# Mutating a minibinder against an AbiEii/AbiGii family nucleotidyl transferase

The surface this binder covers is a largely hydrophobic stretch of helices, bordered by loops and charged side chains. It belongs to a nucleotidyl transferase of the AbiEii/AbiGii toxin family from a Candidatus Methanomethylophilaceae archaeon.

Target sequence: MITKKEHIEQLFEMIAEFVPVECTLFMIGGGALMTRALKNYTKDVDLVTKDDASYIMVDNALKEAGFKPTIPGDEYSRLELSNIYVKDEFRVDLFSTRVCHKLSLSDGMVQRADFYGQFGRIRLMICSLEDILLFKSITEREGDYEDCKNICRSSIDWDAVLDESVSQSKDEHEVWITYICGCLMRLSEDGYHIPILDSIKRMNDAFMKNWIEKLENYRD

Starting binder, 92 residues: MDKDDIIMKFIRAVDDFGYTIDPDDDEDIIEFFEALLEAIEEFKEEFDDFDDEETEEVIEIMYAIFEFFFKENGIDEDLQDIFFDELDEVLD

Computed backbone of the complex, before any changes:
Amino acid sequence: MITKKEHIEQLFEMIAEFVPVECTLFMIGGGALMTRALKNYTKDVDLVTKDDASYIMVDNALKEAGFKPTIPGDEYSRLELSNIYVKDEFRVDLFSTRVCHKLSLSDGMVQRADFYGQFGRIRLMICSLEDILLFKSITEREGDYEDCKNICRSSIDWDAVLDESVSQSKDEHEVWITYICGCLMRLSEDGYHIPILDSIKRMNDAFMKNWIEKLENYRD
Amino acid sequence: MDKDDIIMKFIRAVDDFGYTIDPDDDEDIIEFFEALLEAIEEFKEEFDDFDDEETEEVIEIMYAIFEFFFKENGIDEDLQDIFFDELDEVLD
Repeated sequence: MITKKEHIEQLFEMIAEFVPVECTLFMIGGGALMTRALKNYTKDVDLVTKDDASYIMVDNALKEAGFKPTIPGDEYSRLELSNIYVKDEFRVDLFSTRVCHKLSLSDGMVQRADFYGQFGRIRLMICSLEDILLFKSITEREGDYEDCKNICRSSIDWDAVLDESVSQSKDEHEVWITYICGCLMRLSEDGYHIPILDSIKRMNDAFMKNWIEKLENYRD
Repeated sequence: MDKDDIIMKFIRAVDDFGYTIDPDDDEDIIEFFEALLEAIEEFKEEFDDFDDEETEEVIEIMYAIFEFFFKENGIDEDLQDIFFDELDEVLD
């Protein structure tokens, strides 16, 4: 359990020794919320790389720093949702571009991210609250929903959330709109003001309608 | 939970297949089928809240979703037959 921002910095100082060239890492999840003073602890440090080359470099650096890769539980292992690296109190979830096989680290997300610090050749970026909200909205874990509530107490650029949702939902098989819609509907029911809710509901309805029409045509 | 929520969960399950499974690797496909069948067996307890007509409707839609998805992804017909035979056992 990580309870101080200094523990996150120690993590990056430790692995930076083994990063041979410039590498940009994007932190999401509870660690990112801690650095933005919206959470007092995190179980994991969740990291996303923009490409596979950076992913491989960080994977090697974690292993050389003494982190042990662990296979997630059978459910996660089958879905290949993340590689998990453990050393002492540190637990690191590492993703290459796509998080939980749903949302991807987009150019928009990269542009909205804030510089946190330089650790040797590691340039650490923190995703925006808007993008952290989106990454947490695609899970069904209650802890992630509680974090979404905390984020919504802040001033949120809802146009950015909508624009990113549209960007991520370009293809007809992009099921994550159903997760985003469910999360935002739940937040609205819990009393949070969600200005984009009707737009997100229309996107969700269009996705579901397209799926149902495919089934009807297939069965006929 | 209503019928639309259940249908959405099945759509989510089969949509994740295309991102996590190599369709040319029979062992990956079989492992996915096993995980899917385990999830359906756990989900089956939700049918206690439905009458028999509602239960049959959900089951029919579930079969249609899996048949459509496996055909769209070119899953071998012998593997599909194995899956649906095992699904029949789970639902009995």

All structures here are models, and every binding effect is a prediction, not a measurement.

At the outset, binder helix 1 lies across the target's V175, T178, Y179, F207, M208 and W211, while helix 3 follows its W211, K214, L215, Y218 and R219. Each step mutates the working design, meaning the best one so far, and is compared with it.

## Step 1: K9S+A64S

K9 in binder helix 1 has no lasting target contact, while A64 in helix 3 rests against the target's R219. The predicted effect on binding is neutral, and the working design stays.

S64 adds a hydrogen bond to R219, but the binder's E60 loses its salt bridge to that arginine. One polar interaction may simply replace another.

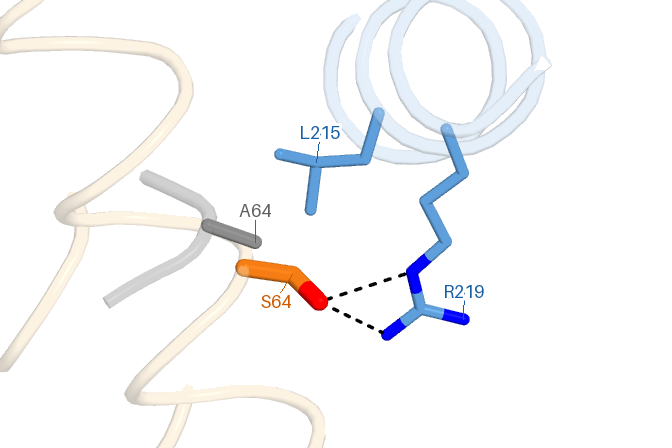
A64S beside target L215 and R219, with the old side chain gray, the new one orange and target residues blue. Only one of the repeated predictions is pictured each time, with dashes for its possible hydrogen bonds; a bond that most other predictions lack is treated as absent in the text.

## Step 2: T20V+F68M

T20 in helix 1 only grazes the target's R78, L79 and H101. F68 in helix 3 lies against target W211, K214, L215 and Y218. The variant brings a predicted affinity gain and becomes the working design.

V20 settles against R78 and L79, and M68 keeps the phenylalanine's partners. Binder A64 also reaches L215, and E72 pairs with K214. Swapping threonine's hydroxyl for a methyl plausibly suits the leucine, though either mutation could be responsible.

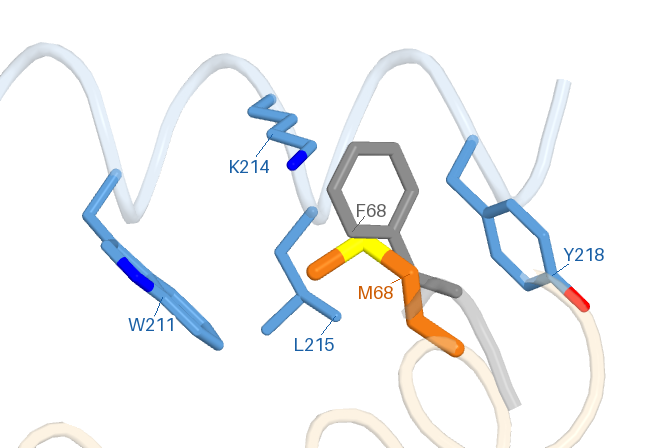
F68M with target W211, K214, L215 and Y218.

## Step 3: D15P+E72D

D15 in helix 1 touches the target's V175, and E72 in helix 3 forms a salt bridge with its K214. According to the prediction, this pair makes the binder much worse at holding the target, so it is dropped.

P15 still meets V175, but the shorter D72 hardly reaches K214, and binder M68 leaves L215. Proline lacks the backbone hydrogen a helix needs, so distortion of helix 1 is a likely contributor.

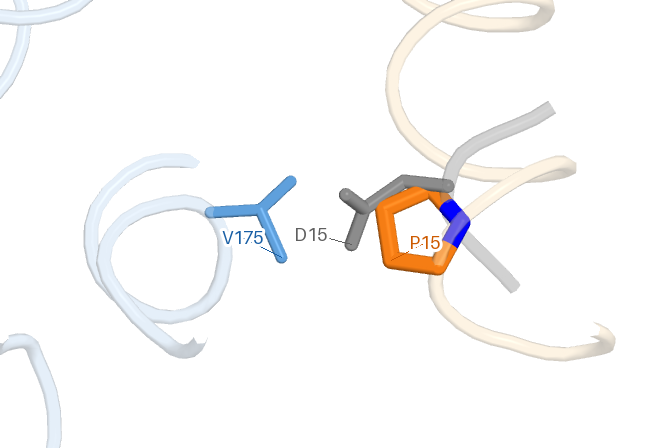
D15P next to target V175.

## Step 4: R12L+D16Y+I65E+E72W

In helix 1, R12 forms a salt bridge with target E140, hydrogen-bonds to T178 and leans on V175 and Y179, while D16 bonds to target K102 and Y179. In helix 3, I65 sits against target W211 and L215, and E72 pairs with K214. The computed call is strongly unfavorable, and nothing is kept.

No reliable bound arrangement emerges. Removing salt bridges while placing a charge against hydrophobic residues offers several possible causes.

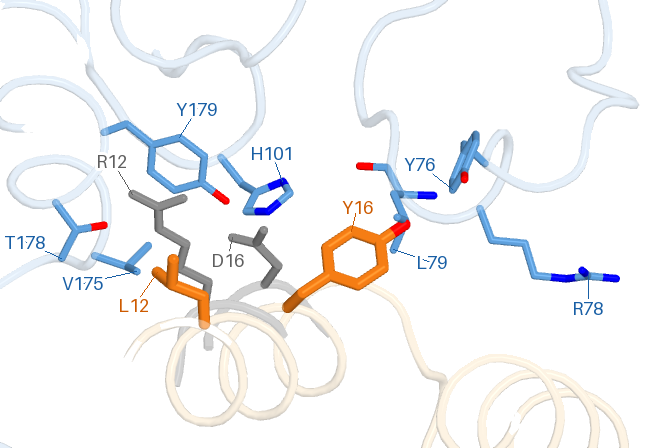
R12L and D16Y laid onto the earlier design's pose, near target R78, H101, V175, T178 and Y179.

## Step 5: I11W+D16W

I11 in helix 1 nestles among the target's F207, M208 and W211, and D16 bonds to its K102 and Y179. The variant shows a large predicted loss of affinity and is set aside.

The binder cannot be placed with confidence. Tryptophan may be too bulky at position 11, and at 16 it cannot pair with a lysine's charge.

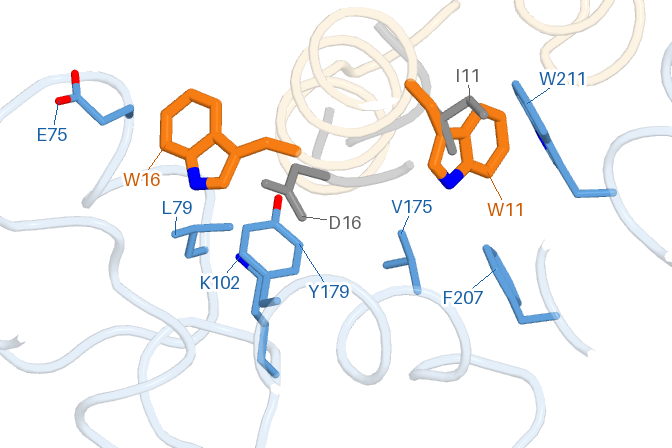
I11W and D16W near target K102, V175, Y179, F207 and W211.

## Step 6: I11H+E31H

I11 contacts target F207, M208 and W211, while E31 in helix 2 makes a salt bridge with target R78. The prediction has this binder holding the target far less well, so the working design stands.

Its position on the target is uncertain. A polar ring probably suits the hydrophobic patch poorly, but the loss of E31's charge could also matter.

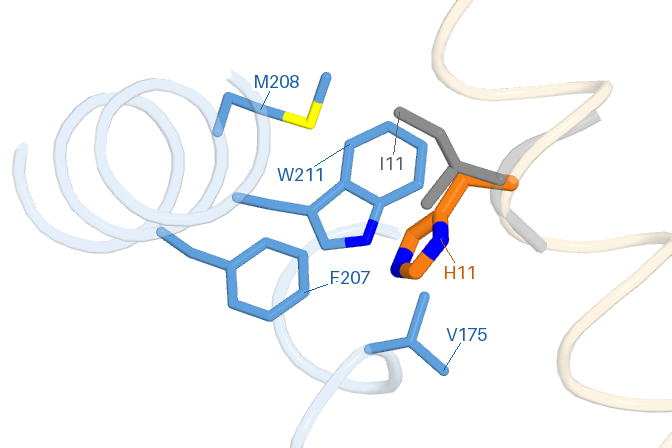
I11H with target V175, F207, M208 and W211.

## Step 7: Y19K+A64N

Y19 in helix 1 rests on the target's loop residue H101, and A64 touches its L215 and R219. For predicted binding, the call is neutral, and neither mutation is retained.

K19 stays against H101 and hydrogen-bonds to its backbone. N64 hydrogen-bonds to R219 but gives up L215. Both positions seem able to accommodate polar side chains.

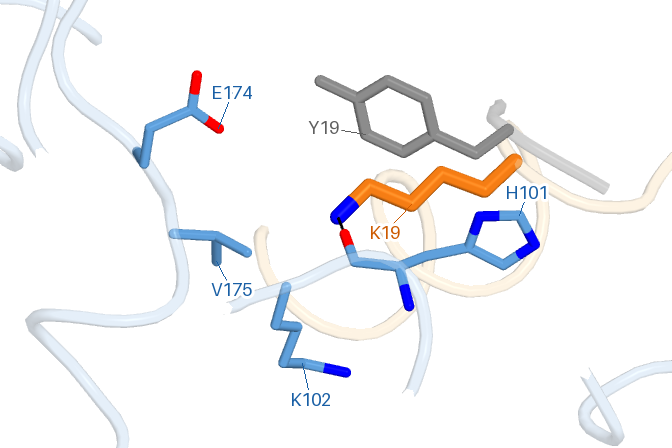
Y19K near target H101, K102, E174 and V175.

## Step 8: M8F+I11F+E67N+M68K

In helix 1, M8 touches target T178 and M208, and I11 touches F207, M208 and W211. In helix 3, E67 brushes target Y218, while M68 spans W211, K214, L215 and Y218. Predicted affinity falls steeply, and the variant is discarded.

There is no dependable model of the complex. The new rings may crowd each other, and K68 would bring a positive charge near target K214.

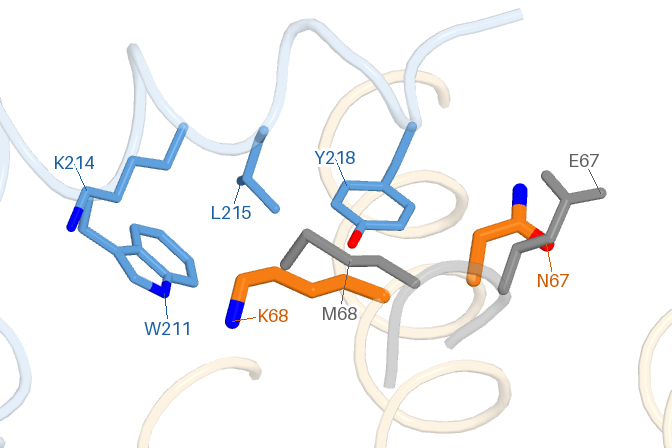
M68K and E67N with target W211, K214, L215 and Y218.

## Step 9: R12A+F17H+Y19I+D28M

R12 ties helix 1 to target E140, V175, T178 and Y179. F17 has no regular target partner, Y19 meets target H101, and D28 in helix 2 pairs with target R78. By the prediction, these mutations greatly weaken the binder's hold, and they are left behind.

The binder finds no convincing placement. Alanine cannot reproduce arginine's polar network, a plausible cause that the other mutations prevent us from isolating.

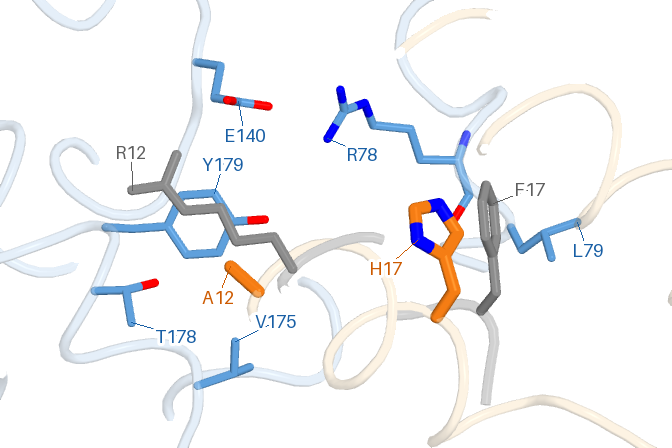
R12A and F17H near target R78, L79, E140, V175, T178 and Y179.

## Step 10: R12F+D16T

R12 and D16, a helical turn apart, form salt bridges with the target's E140 and K102 respectively. The modelled effect on binding is highly unfavorable, so the working design is unchanged.

Again the bound geometry is unresolved. Neither replacement is charged, suggesting that this part of the target needs complementary charges that hydrophobic bulk cannot replace.

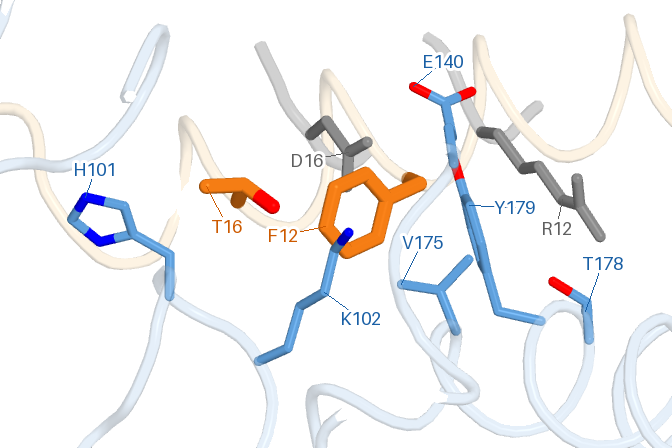
R12F and D16T near target K102, E140, V175, T178 and Y179.

## Step 11: I61L+I65L

In helix 3, I61 only just reaches the target's L215, and I65 lies against its W211 and L215. The variant yields a large predicted affinity gain and takes over as the working design.

L61 now packs against L215, L65 keeps both partners, and binder I7 reaches target I212. Leucine branches farther from the backbone than isoleucine and favors helices, which may improve the fit. The gain comes despite losing the E72 salt bridge and bringing binder E57 near the like-charged target E216.

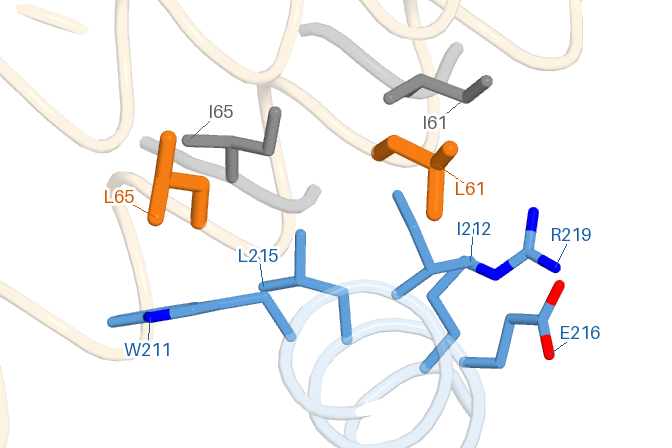
I61L and I65L with target W211, I212, L215, E216 and R219.

## Step 12: I7V+I11T+D15E+L65F

In helix 1, I7 touches target I212, I11 touches F207, M208 and W211, and D15 touches V175. L65 in helix 3 meets target W211 and L215. The binder is predicted to hold the target much more weakly, and the mutations are dropped.

V7, E15 and F65 keep their partners. T11 hydrogen-bonds to W211 but loses F207 and M208, so the new bond probably fails to repay the lost hydrophobic contact.

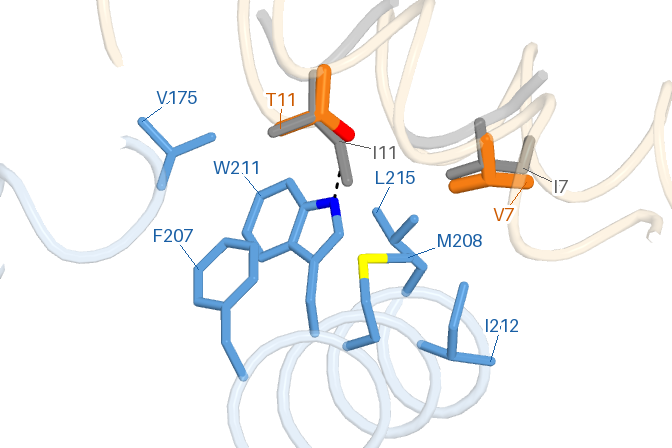
I11T and I7V near target F207, M208, W211 and I212.

## Step 13: M8W+E67Y

M8 in helix 1 lies against the target's T178 and M208, and E67 in helix 3 against its Y218. The computed verdict on binding is sharply unfavorable, and neither is carried forward.

Y67 stays on Y218, and W8 adds W211 to its contacts. However, binder I7 loses I212, and I11 loses F207 and M208. The large indole may prop its neighbors away from the surface.

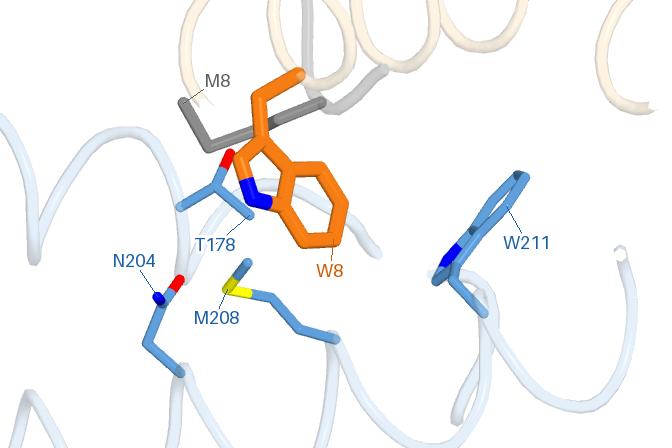
M8W with target T178, N204, M208 and W211.

## Step 14: I11L+E60S

I11 sits among target F207, M208 and W211, while E60 in helix 3 forms a salt bridge with target R219. Predicted affinity is about level, so the working design stays.

L11 keeps M208 and W211, though not F207, and S60 hydrogen-bonds to R219. An aliphatic side chain of the same size appears acceptable at 11, and the E60 salt bridge looks dispensable.

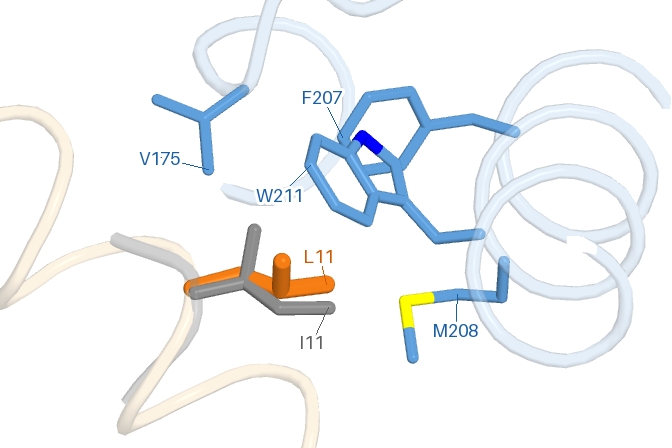
I11L beside target V175, F207, M208 and W211.

## Step 15: I11F+K71G

I11 contacts target F207, M208 and W211, whereas K71 in helix 3 merely skims target Y218. According to the model, the pair leaves the binder far worse at holding on, and it is not adopted.

F11 keeps F207 and W211 but trades M208 for V175, and G71 has no steady contact. Binder D15 leaves V175, and E60 leaves R219. The ring may shift helix 1, while glycine may loosen helix 3.

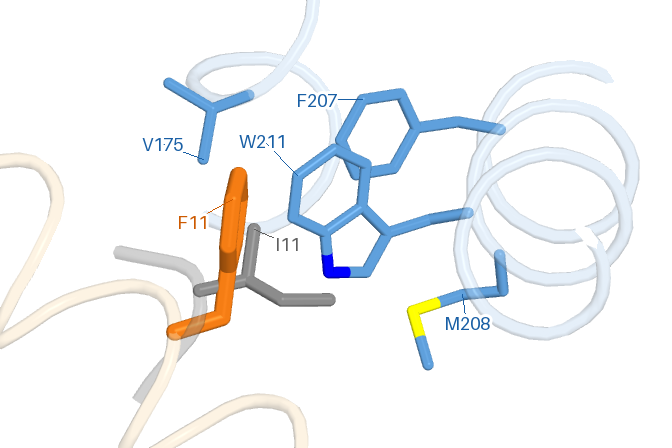
F11 replacing I11 (I11F) among target V175, F207, M208 and W211.

## Step 16: Y19H+A35E+E46H+E86K

Y19 rests on the target's H101. A35 and E46 in helix 2 and E86 in helix 4 have no consistent target contacts. The predicted effect on binding is favorable, and this becomes the working design.

H19 stays on H101, E35 forms a salt bridge with target R78, and binder V20 reaches target E80. H46 and K86 remain out of contact. The new charge pair is a reasonable explanation, although no variant tests it alone.

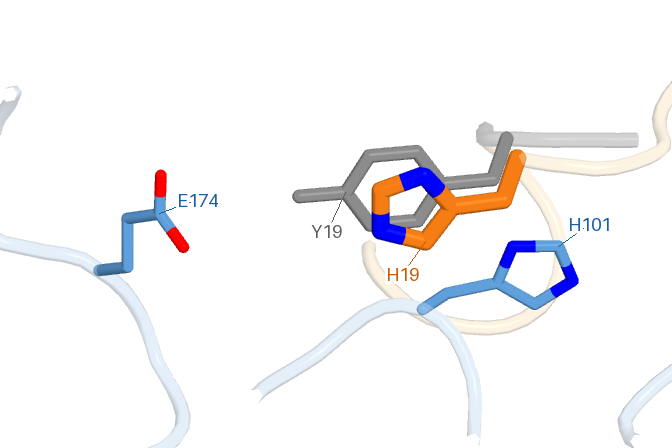
Y19H beside target H101 and E174.

## Step 17: I11E+K71E

I11 occupies the patch formed by target F207, M208 and W211, and K71 lightly touches target Y218. The variant gives a large predicted affinity loss and is not kept.

E71 hydrogen-bonds to Y218. E11 touches V175 and W211 but loses F207 and M208, and binder L65 leaves W211. Stripping water from a carboxylate in such nonpolar surroundings is probably costly.

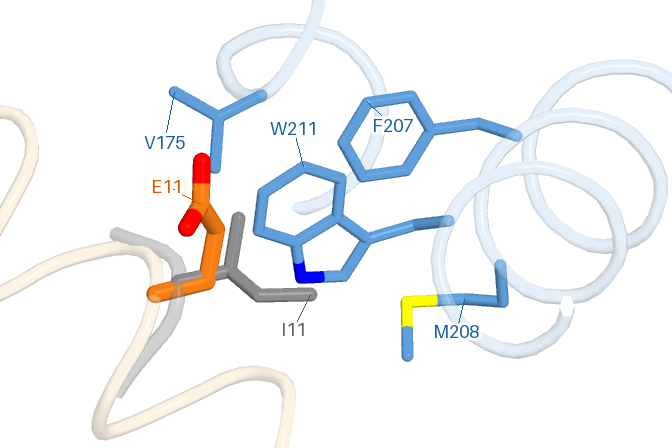
I11E with target V175, F207, M208 and W211.

## The resulting design

The best design overall comes from step 16 and carries Y19H+T20V+A35E+E46H+I61L+I65L+F68M+E86K. Its predicted binding is far better than that of the start, and its interface is modelled with confidence.

Final binder: MDKDDIIMKFIRAVDDFGHVIDPDDDEDIIEFFEELLEAIEEFKEHFDDFDDEETEEVIELMYALFEMFFKENGIDEDLQDIFFDKLDEVLD

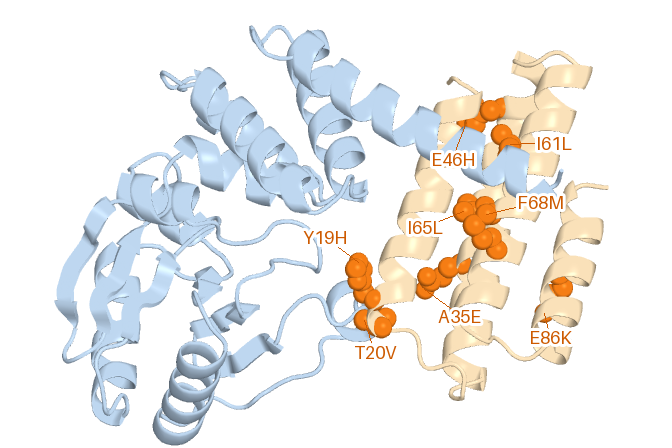
The whole final complex, with the target pale blue, the binder pale orange and side chains that differ from the start as orange spheres.

## What this target wants from a binder

The predictions favor medium-sized, nonaromatic hydrophobic side chains against the target's F207, M208, W211, I212 and L215. Binder I7, M8 and I11 supply these from helix 1, and L61 and L65 from helix 3, with M68 alongside on target K214 and Y218. Position 11 appears especially selective: only the variant with leucine keeps pace with isoleucine, although every substitution there comes with other mutations.

Around this center, the models favor complementary charges: binder R12 facing target E140 and bonding to T178, D16 facing K102, and D28 and E35 facing R78. A small hydrophobic residue at binder position 20 appears to suit target L79, while positions 19, 60 and 64 tolerate some polar alternatives.

The predictions argue against aromatic bulk at binder positions 8 and 11, polar or charged groups at 11, and removing the charges at 12 and 16. Proline or glycine within the contacting helices also looks risky.